Mutating a minibinder against a winged helix-turn-helix regulator

Target sequence: MVTTNFNSRFIDNPLNCPVTRAMSIIGGKWKPIILNCIGDKQIRFGKLNQIIPSISNKVLSSELKEMENFGLIKRVEYTEMPPRVEYSLTTAGKTLLPILHELASWGNTNTAKKIIKEFA

Starting binder sequence: PSKDLKKFLQDADELIENDPELRKVLYEAYKKGDTDEAWKYVDKQVKINEKKAEKIKDKKKRKEYLNNLLLWKFLAQYLIWVVMILIWQRKRNN

Here is the predicted structure of the unmutated complex.
Amino acid sequence: MVTTNFNSRFIDNPLNCPVTRAMSIIGGKWKPIILNCIGDKQIRFGKLNQIIPSISNKVLSSELKEMENFGLIKRVEYTEMPPRVEYSLTTAGKTLLPILHELASWGNTNTAKKIIKEFA
Amino acid sequence: PSKDLKKFLQDADELIENDPELRKVLYEAYKKGDTDEAWKYVDKQVKINEKKAEKIKDKKKRKEYLNNLLLWKFLAQYLIWVVMILIWQRKRNN
């Protein structure tokens, strides 16, 4: 069985916990990377795609839309020809990024050792 | 806040002990220096187990199953992020 072994514990809705709630918003591969790449800048779609070379246009577009819907980024359109669109972090996005880094870098030392231990 | 984090980390530790397939996936990602397959694995497992949940007749048991799956997902994603940090640290130190 490849499922979890948490069935012996009654698990209430995980989203009631602030930590798991934050993970539900940003726990995927791309959102932490995108947040970090935007940082304190205003940046065009094309530049983000260039900075994150392994991400497809389709995936970047859908991730940015989700992040905008979550209120993590704002989309700014400038009136010029052709129109220029840039992205920046909202206040929520700016405050969330350091928390993400702390959570991801504050690994349980035993947990990290277990991951990298070679299988016999 | 530190209570919640401690609980989350304890759950992640328990997951590694009790899900050897996930641990193998994480190890292979670390060895390769690339987490793409680990992310695909987690997404695939969520889809498979959501389909299994549809077959659970008891609504309370189905909800408990889905809550456990959701926690598994978040813990697994966190562990992949730990692997990403370990890869980056190895590159910086070498």

The target is a winged helix-turn-helix transcriptional regulator from Sediminibacterium, possibly just one domain of it. The 94-residue binder uses helices 1 and 4 to cover a largely nonpolar surface that includes target V19, M23, L103 and W106. Its helix 2 lies against target I115, I116 and F119, and its acidic side chains pair with target R9, K29 and K114. All structures and binding changes here are predictions, not measurements.

Mutations are always in the binder, and each trial is built on and compared with the best design so far.

1. E14->L leaves the binder about as likely to bind, by the model. The glutamate's salt bridge with target R9 gives way to a leucine contact with target T4, apparently an even trade. The mutation is not kept.

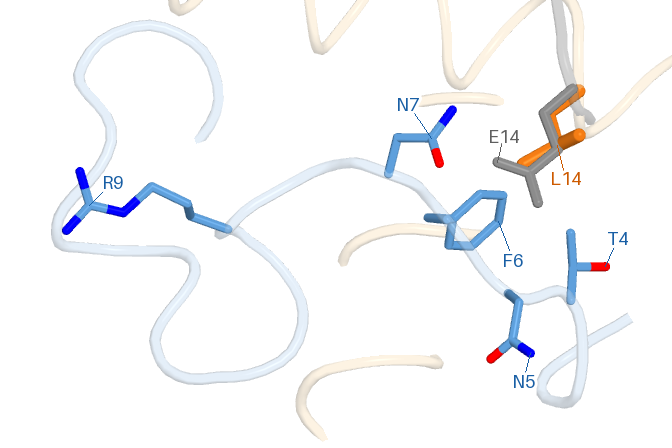
E14->L near target T4 and R9, with the old side chain in gray, the new one in orange and target residues in blue. Here and below, any dashes link polar atoms that lie close in one sampled model; some don't hold up in repeat predictions, and the text doesn't count them.

2. With L15->F and W81->Y, the model finds binding less likely. Binder L15 normally touches target F6, and W81 rests against target P32. The mutant cannot be placed reliably, so its contacts offer no explanation. Both mutations are dropped.

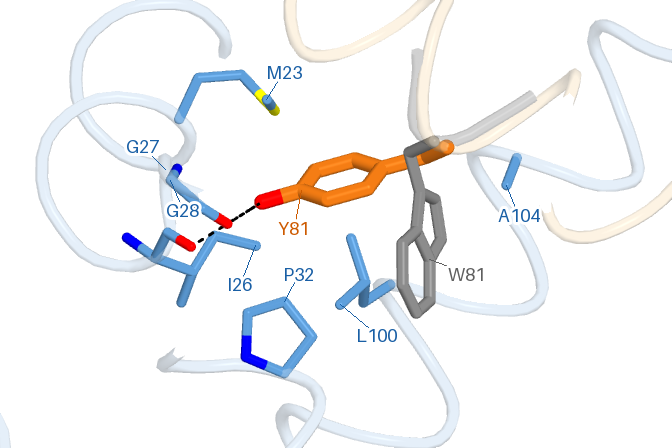
W81->Y beside target M23, I26, P32 and L100.

3. N67->E with Y78->F makes a design less likely to bind, by the model, and neither stays. F78 keeps the tyrosine's contact with target L103 and adds W106. E67, however, loses the asparagine's hydrogen bond to the target I11 backbone and its contact with P14. A carboxylate cannot donate a hydrogen bond as an amide can, which may contribute.

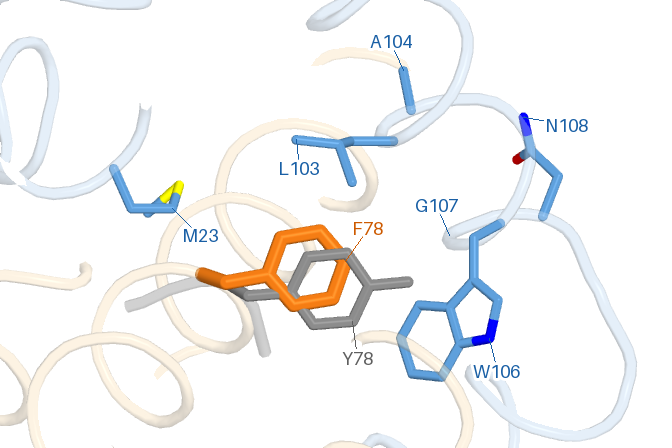
Y78->F near target L103, W106 and G107.

4. K7->A makes no real difference to the predicted likelihood of binding. The lysine sits near target R9, positive against positive, while alanine only grazes that arginine. Removing the like charge seems insufficient by itself, and K7 remains.

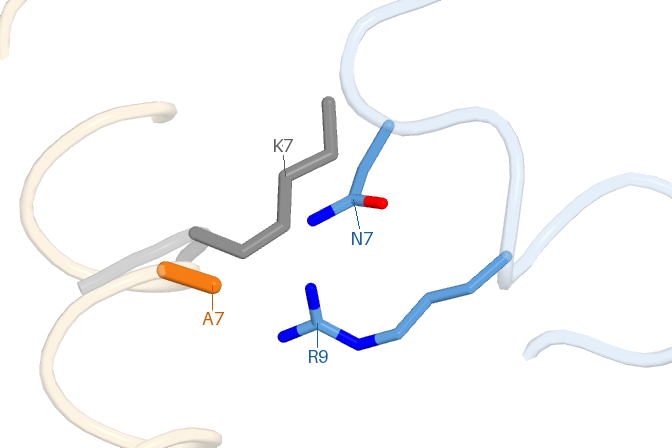
K7->A next to target N7 and R9.

5. After L5->K, the binder is less likely to bind, by the model. The leucine lies against target L103, and no dependable complex emerges with lysine. Burying a charge on this nonpolar patch is plausibly costly, and L5 stays.

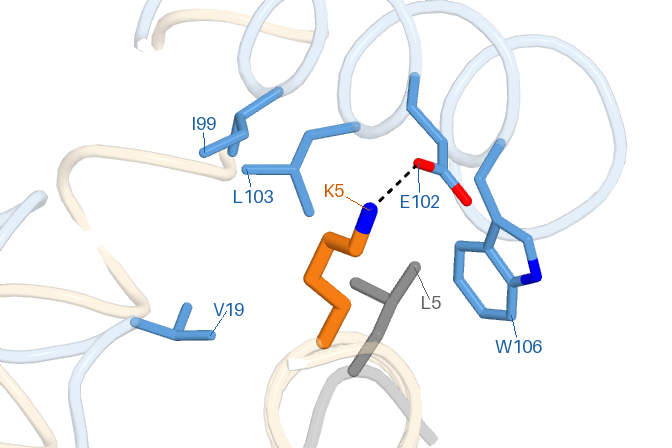
L5->K facing target V19, E102, L103 and W106.

6. E21->M and W39->Y together leave predicted binding about as likely as before. Binder position 21 has no lasting contact with the target as either residue. Y39 still covers target G28 and K29 but gives up G27, so a smaller aromatic ring appears tolerable along this loop. Neither is adopted.

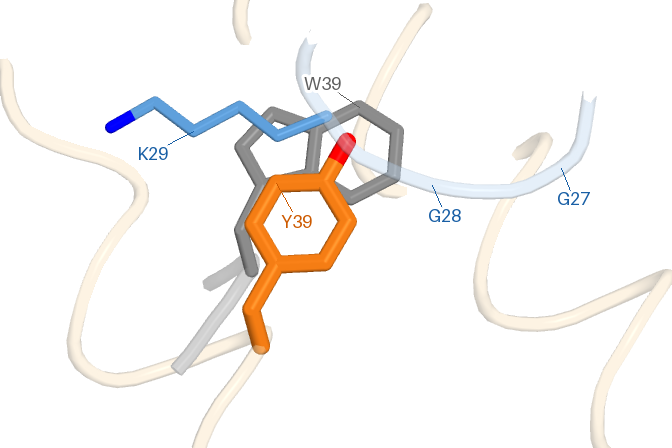
W39->Y alongside target G27, G28 and K29.

7. F8->M plus D11->S is less likely to bind, by the model, and is discarded. Binder F8 covers target V19, T20 and M23, and D11 forms a salt bridge with target R9. Losing either the ring or the charge could matter, but the mutant's placement is too uncertain to tell.

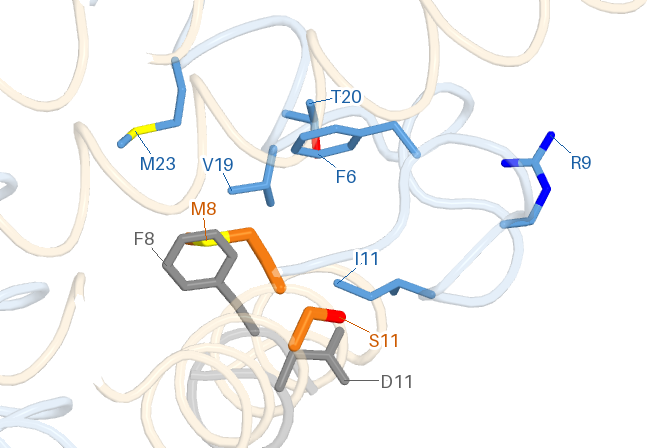
F8->M and D11->S with target R9, V19, T20 and M23.

8. The model rates N67->E with Q77->L as less likely to bind, so neither is retained. The original amides meet the target at I11 and P14 (N67) and at G27 (Q77), and the mutant has no trustworthy bound arrangement. N67->E has now fared poorly with two different partners, which casts suspicion on it without isolating it.

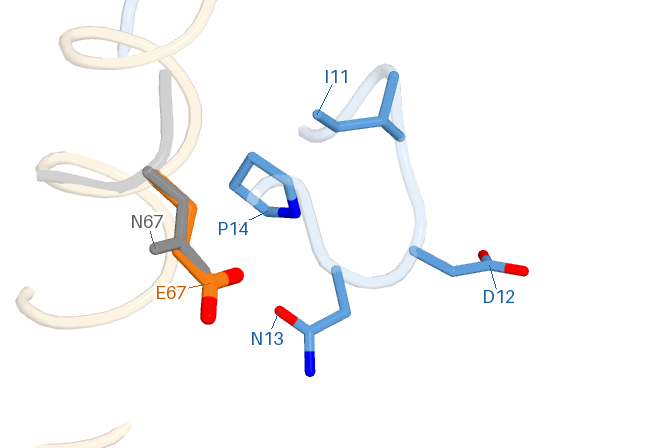
N67->E near target I11, D12 and P14.

9. R23->Y and L79->F lower the modelled likelihood of binding. Y23 keeps the arginine's contact with target F119 and adds I115, while F79 loses the leucine's marginal contact with target T111 and I115. Binder I16 and E17 also stop resting against target K114. The larger rings may disturb the fit here, and both are dropped.

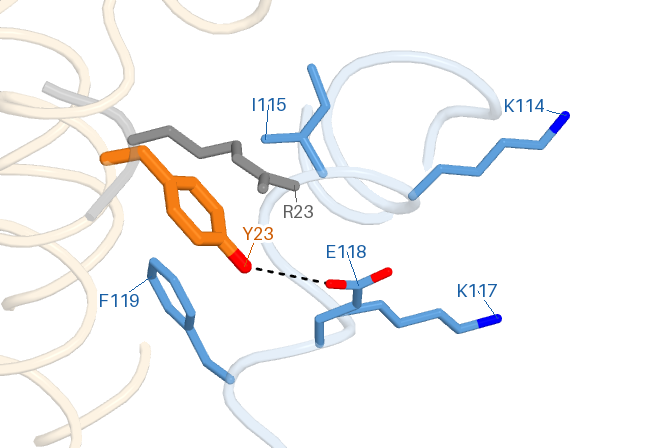
R23->Y beside target K114, I115 and F119.

10. With R23->H and L86->S, the design is about equally likely to bind, by the model. H23 touches target I115 as well as F119, and hydrogen-bonds to the backbone of K114, I115 and K117. S86 swaps a nonpolar contact with target A112 for a hydrogen bond to N108. A gain and a loss could be cancelling, and the best design so far is unchanged.

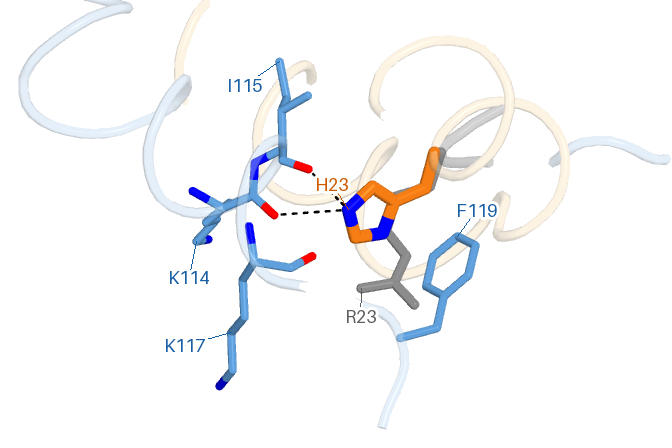
R23->H with target K114, I115, K117 and F119.

11. Combining L5->P and E14->N makes binding less likely, by the model. The binder gives up the leucine that meets target L103 and the charge that pairs with target R9, and no convincing complex results. Proline may also distort the start of binder helix 1. Neither mutation is kept.

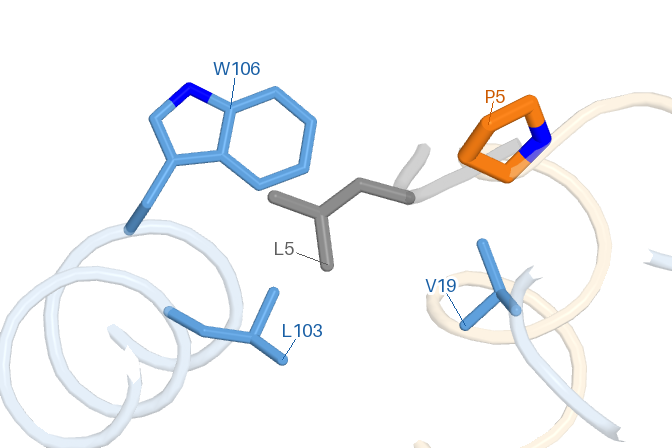
L5->P near target V19, L103 and W106.

12. R23->H with L75->Y is more likely to bind, by the model, and becomes the best design so far. H23 makes the same backbone hydrogen bonds as in trial 10, where a target helix ends and exposes polar groups. Y75 keeps the leucine's contact with target F6, now ring against ring, and binder L71 and W72 gain contacts with target P14 and M1. The difference from trial 10 could come from adding Y75, retaining L86, or both.

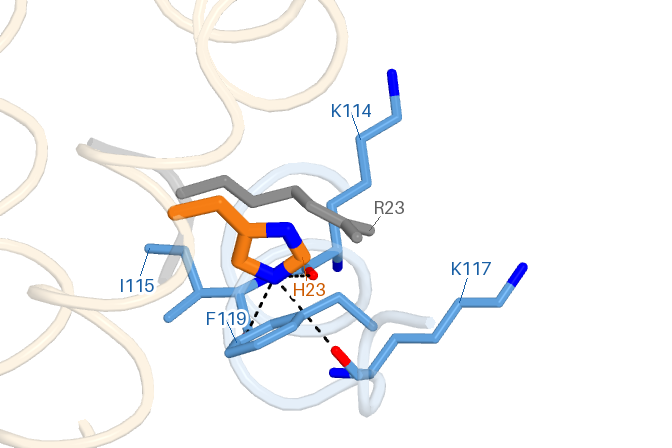
R23->H among target K114, I115, K117 and F119.

13. L15->W and D36->F leave the design far less likely to bind, by the model, and are rejected. They replace the leucine against target F6 and the aspartate paired with target K29, and the binder's position becomes uncertain. Together with trial 2, this suggests limited room at binder position 15, though both trials carry a second mutation.

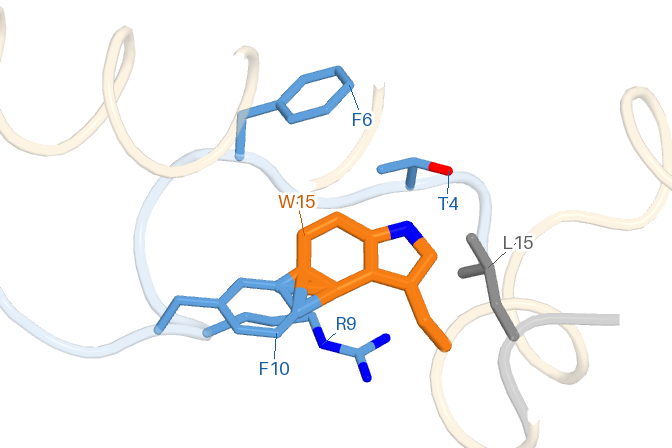
L15->W near target T4, F6, R9 and F10.

14. For L5->M with Q45->N, the model makes binding more likely, and both carry forward. M5 meets target V19, E102 and L103, just as the leucine does in the best design so far. N45 loses the glutamine's faint contact with target M1. Flexible, nonpolar methionine may fit the patch better, but the contacts do not explain the gain or show which mutation supplies it.

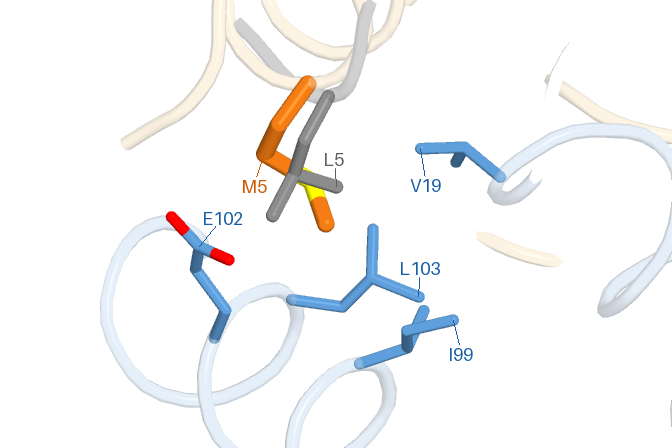
L5->M facing target V19, E102 and L103.

15. W39->K plus N68->F is much less likely to bind, by the model, so both are dropped. K39 loses the tryptophan's hold on target G28 and K29, and binder D36 loses its salt bridge to K29. F68 touches target M1 and F6, whereas the asparagine touches I11. Repulsion between the lysines is a reasonable suspect, given that tyrosine at 39 seemed tolerated, but F68 may share the blame.

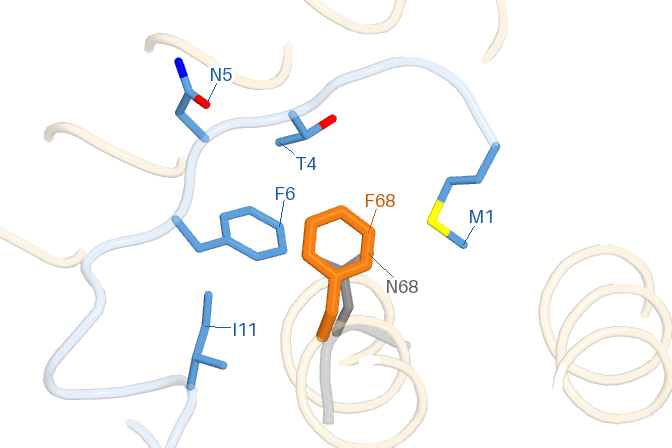
N68->F with target M1, F6 and I11.

16. E17->D and Q77->S sharply reduce the predicted likelihood of binding, and neither is kept. D17 preserves the glutamate's contact and salt bridge with target K114. S77 loses the glutamine's contact with target G27 and only brushes M23. That points toward the shortened side chain at 77, though it is not tested alone.

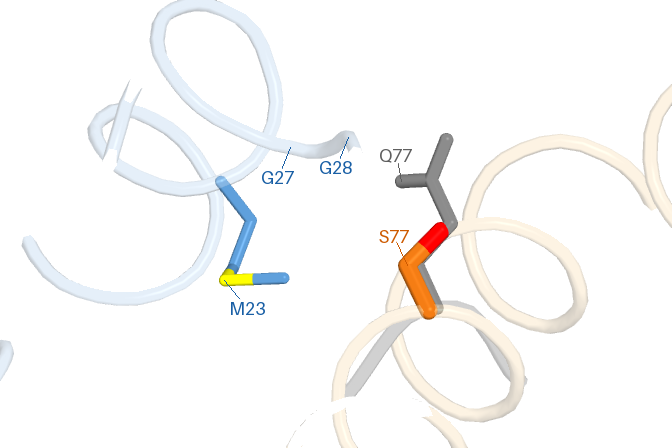
Q77->S near target M23, G27 and G28.

17. With E17->R, binding is less likely, by the model. The salt bridge to target K114 disappears, the arginine finds no stable partner, and binder D13 loses its hydrogen bond to target T111. This spot appears to prefer a negative charge, so E17 stays.

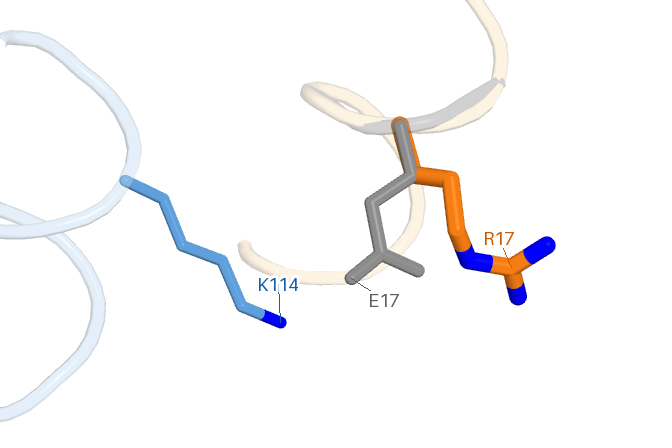
E17->R beside target K114.

18. K7->D makes the design more likely to bind, by the model, and is kept. The aspartate retains the lysine's contact with target F10 and adds a salt bridge to R9, although binder K3 now sits near that arginine too. Alanine changed little on the starting design, so the benefit probably comes from creating an attraction rather than merely removing a positive charge.

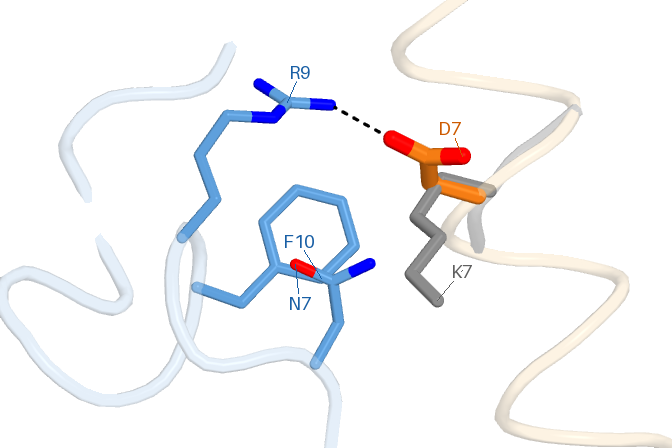
K7->D with target N7, R9 and F10.

The overall best design carries L5->M, K7->D, R23->H, Q45->N and L75->Y. By the model, it is far more likely to bind than the starting design, and its interface is predicted with confidence.

Final binder sequence: PSKDMKDFLQDADELIENDPELHKVLYEAYKKGDTDEAWKYVDKNVKINEKKAEKIKDKKKRKEYLNNLLLWKFYAQYLIWVVMILIWQRKRNN

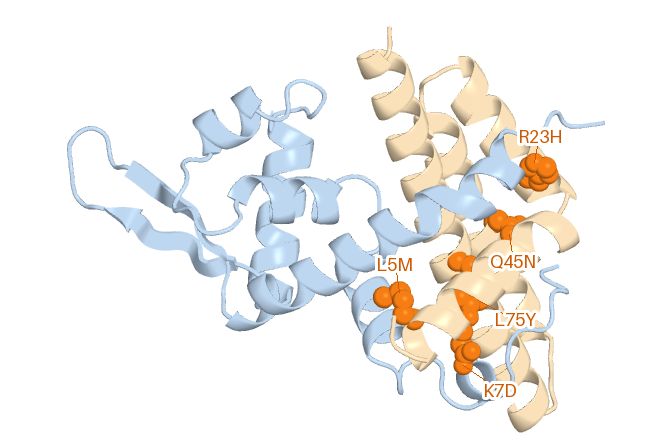
The final complex, with the target in pale blue, the binder in pale orange and side chains that differ from the start as orange spheres.

For this target, the predictions favor a nonpolar core. Binder M5, F8, F74, Y78 and W81 cover the surface around target V19, M23, P32 and L103, while binder L15, L71 and Y75 gather around target F6. At the edges, they favor acidic side chains at binder 7, facing target R9, and at 17, facing K114. Histidine suits position 23, where it reaches the target backbone at K114 and I115. They also support keeping an aromatic ring at 39, asparagine at 67 and glutamine at 77, although that evidence comes from paired mutations.

The clearest things to avoid are lysine at binder 5 and arginine at 17, each unfavorable on its own. Proline at 5, aromatic rings at 15, lysine at 39, glutamate at 67, and leucine or serine at 77 appear only in pairs predicted to bind less well, so treat them with caution.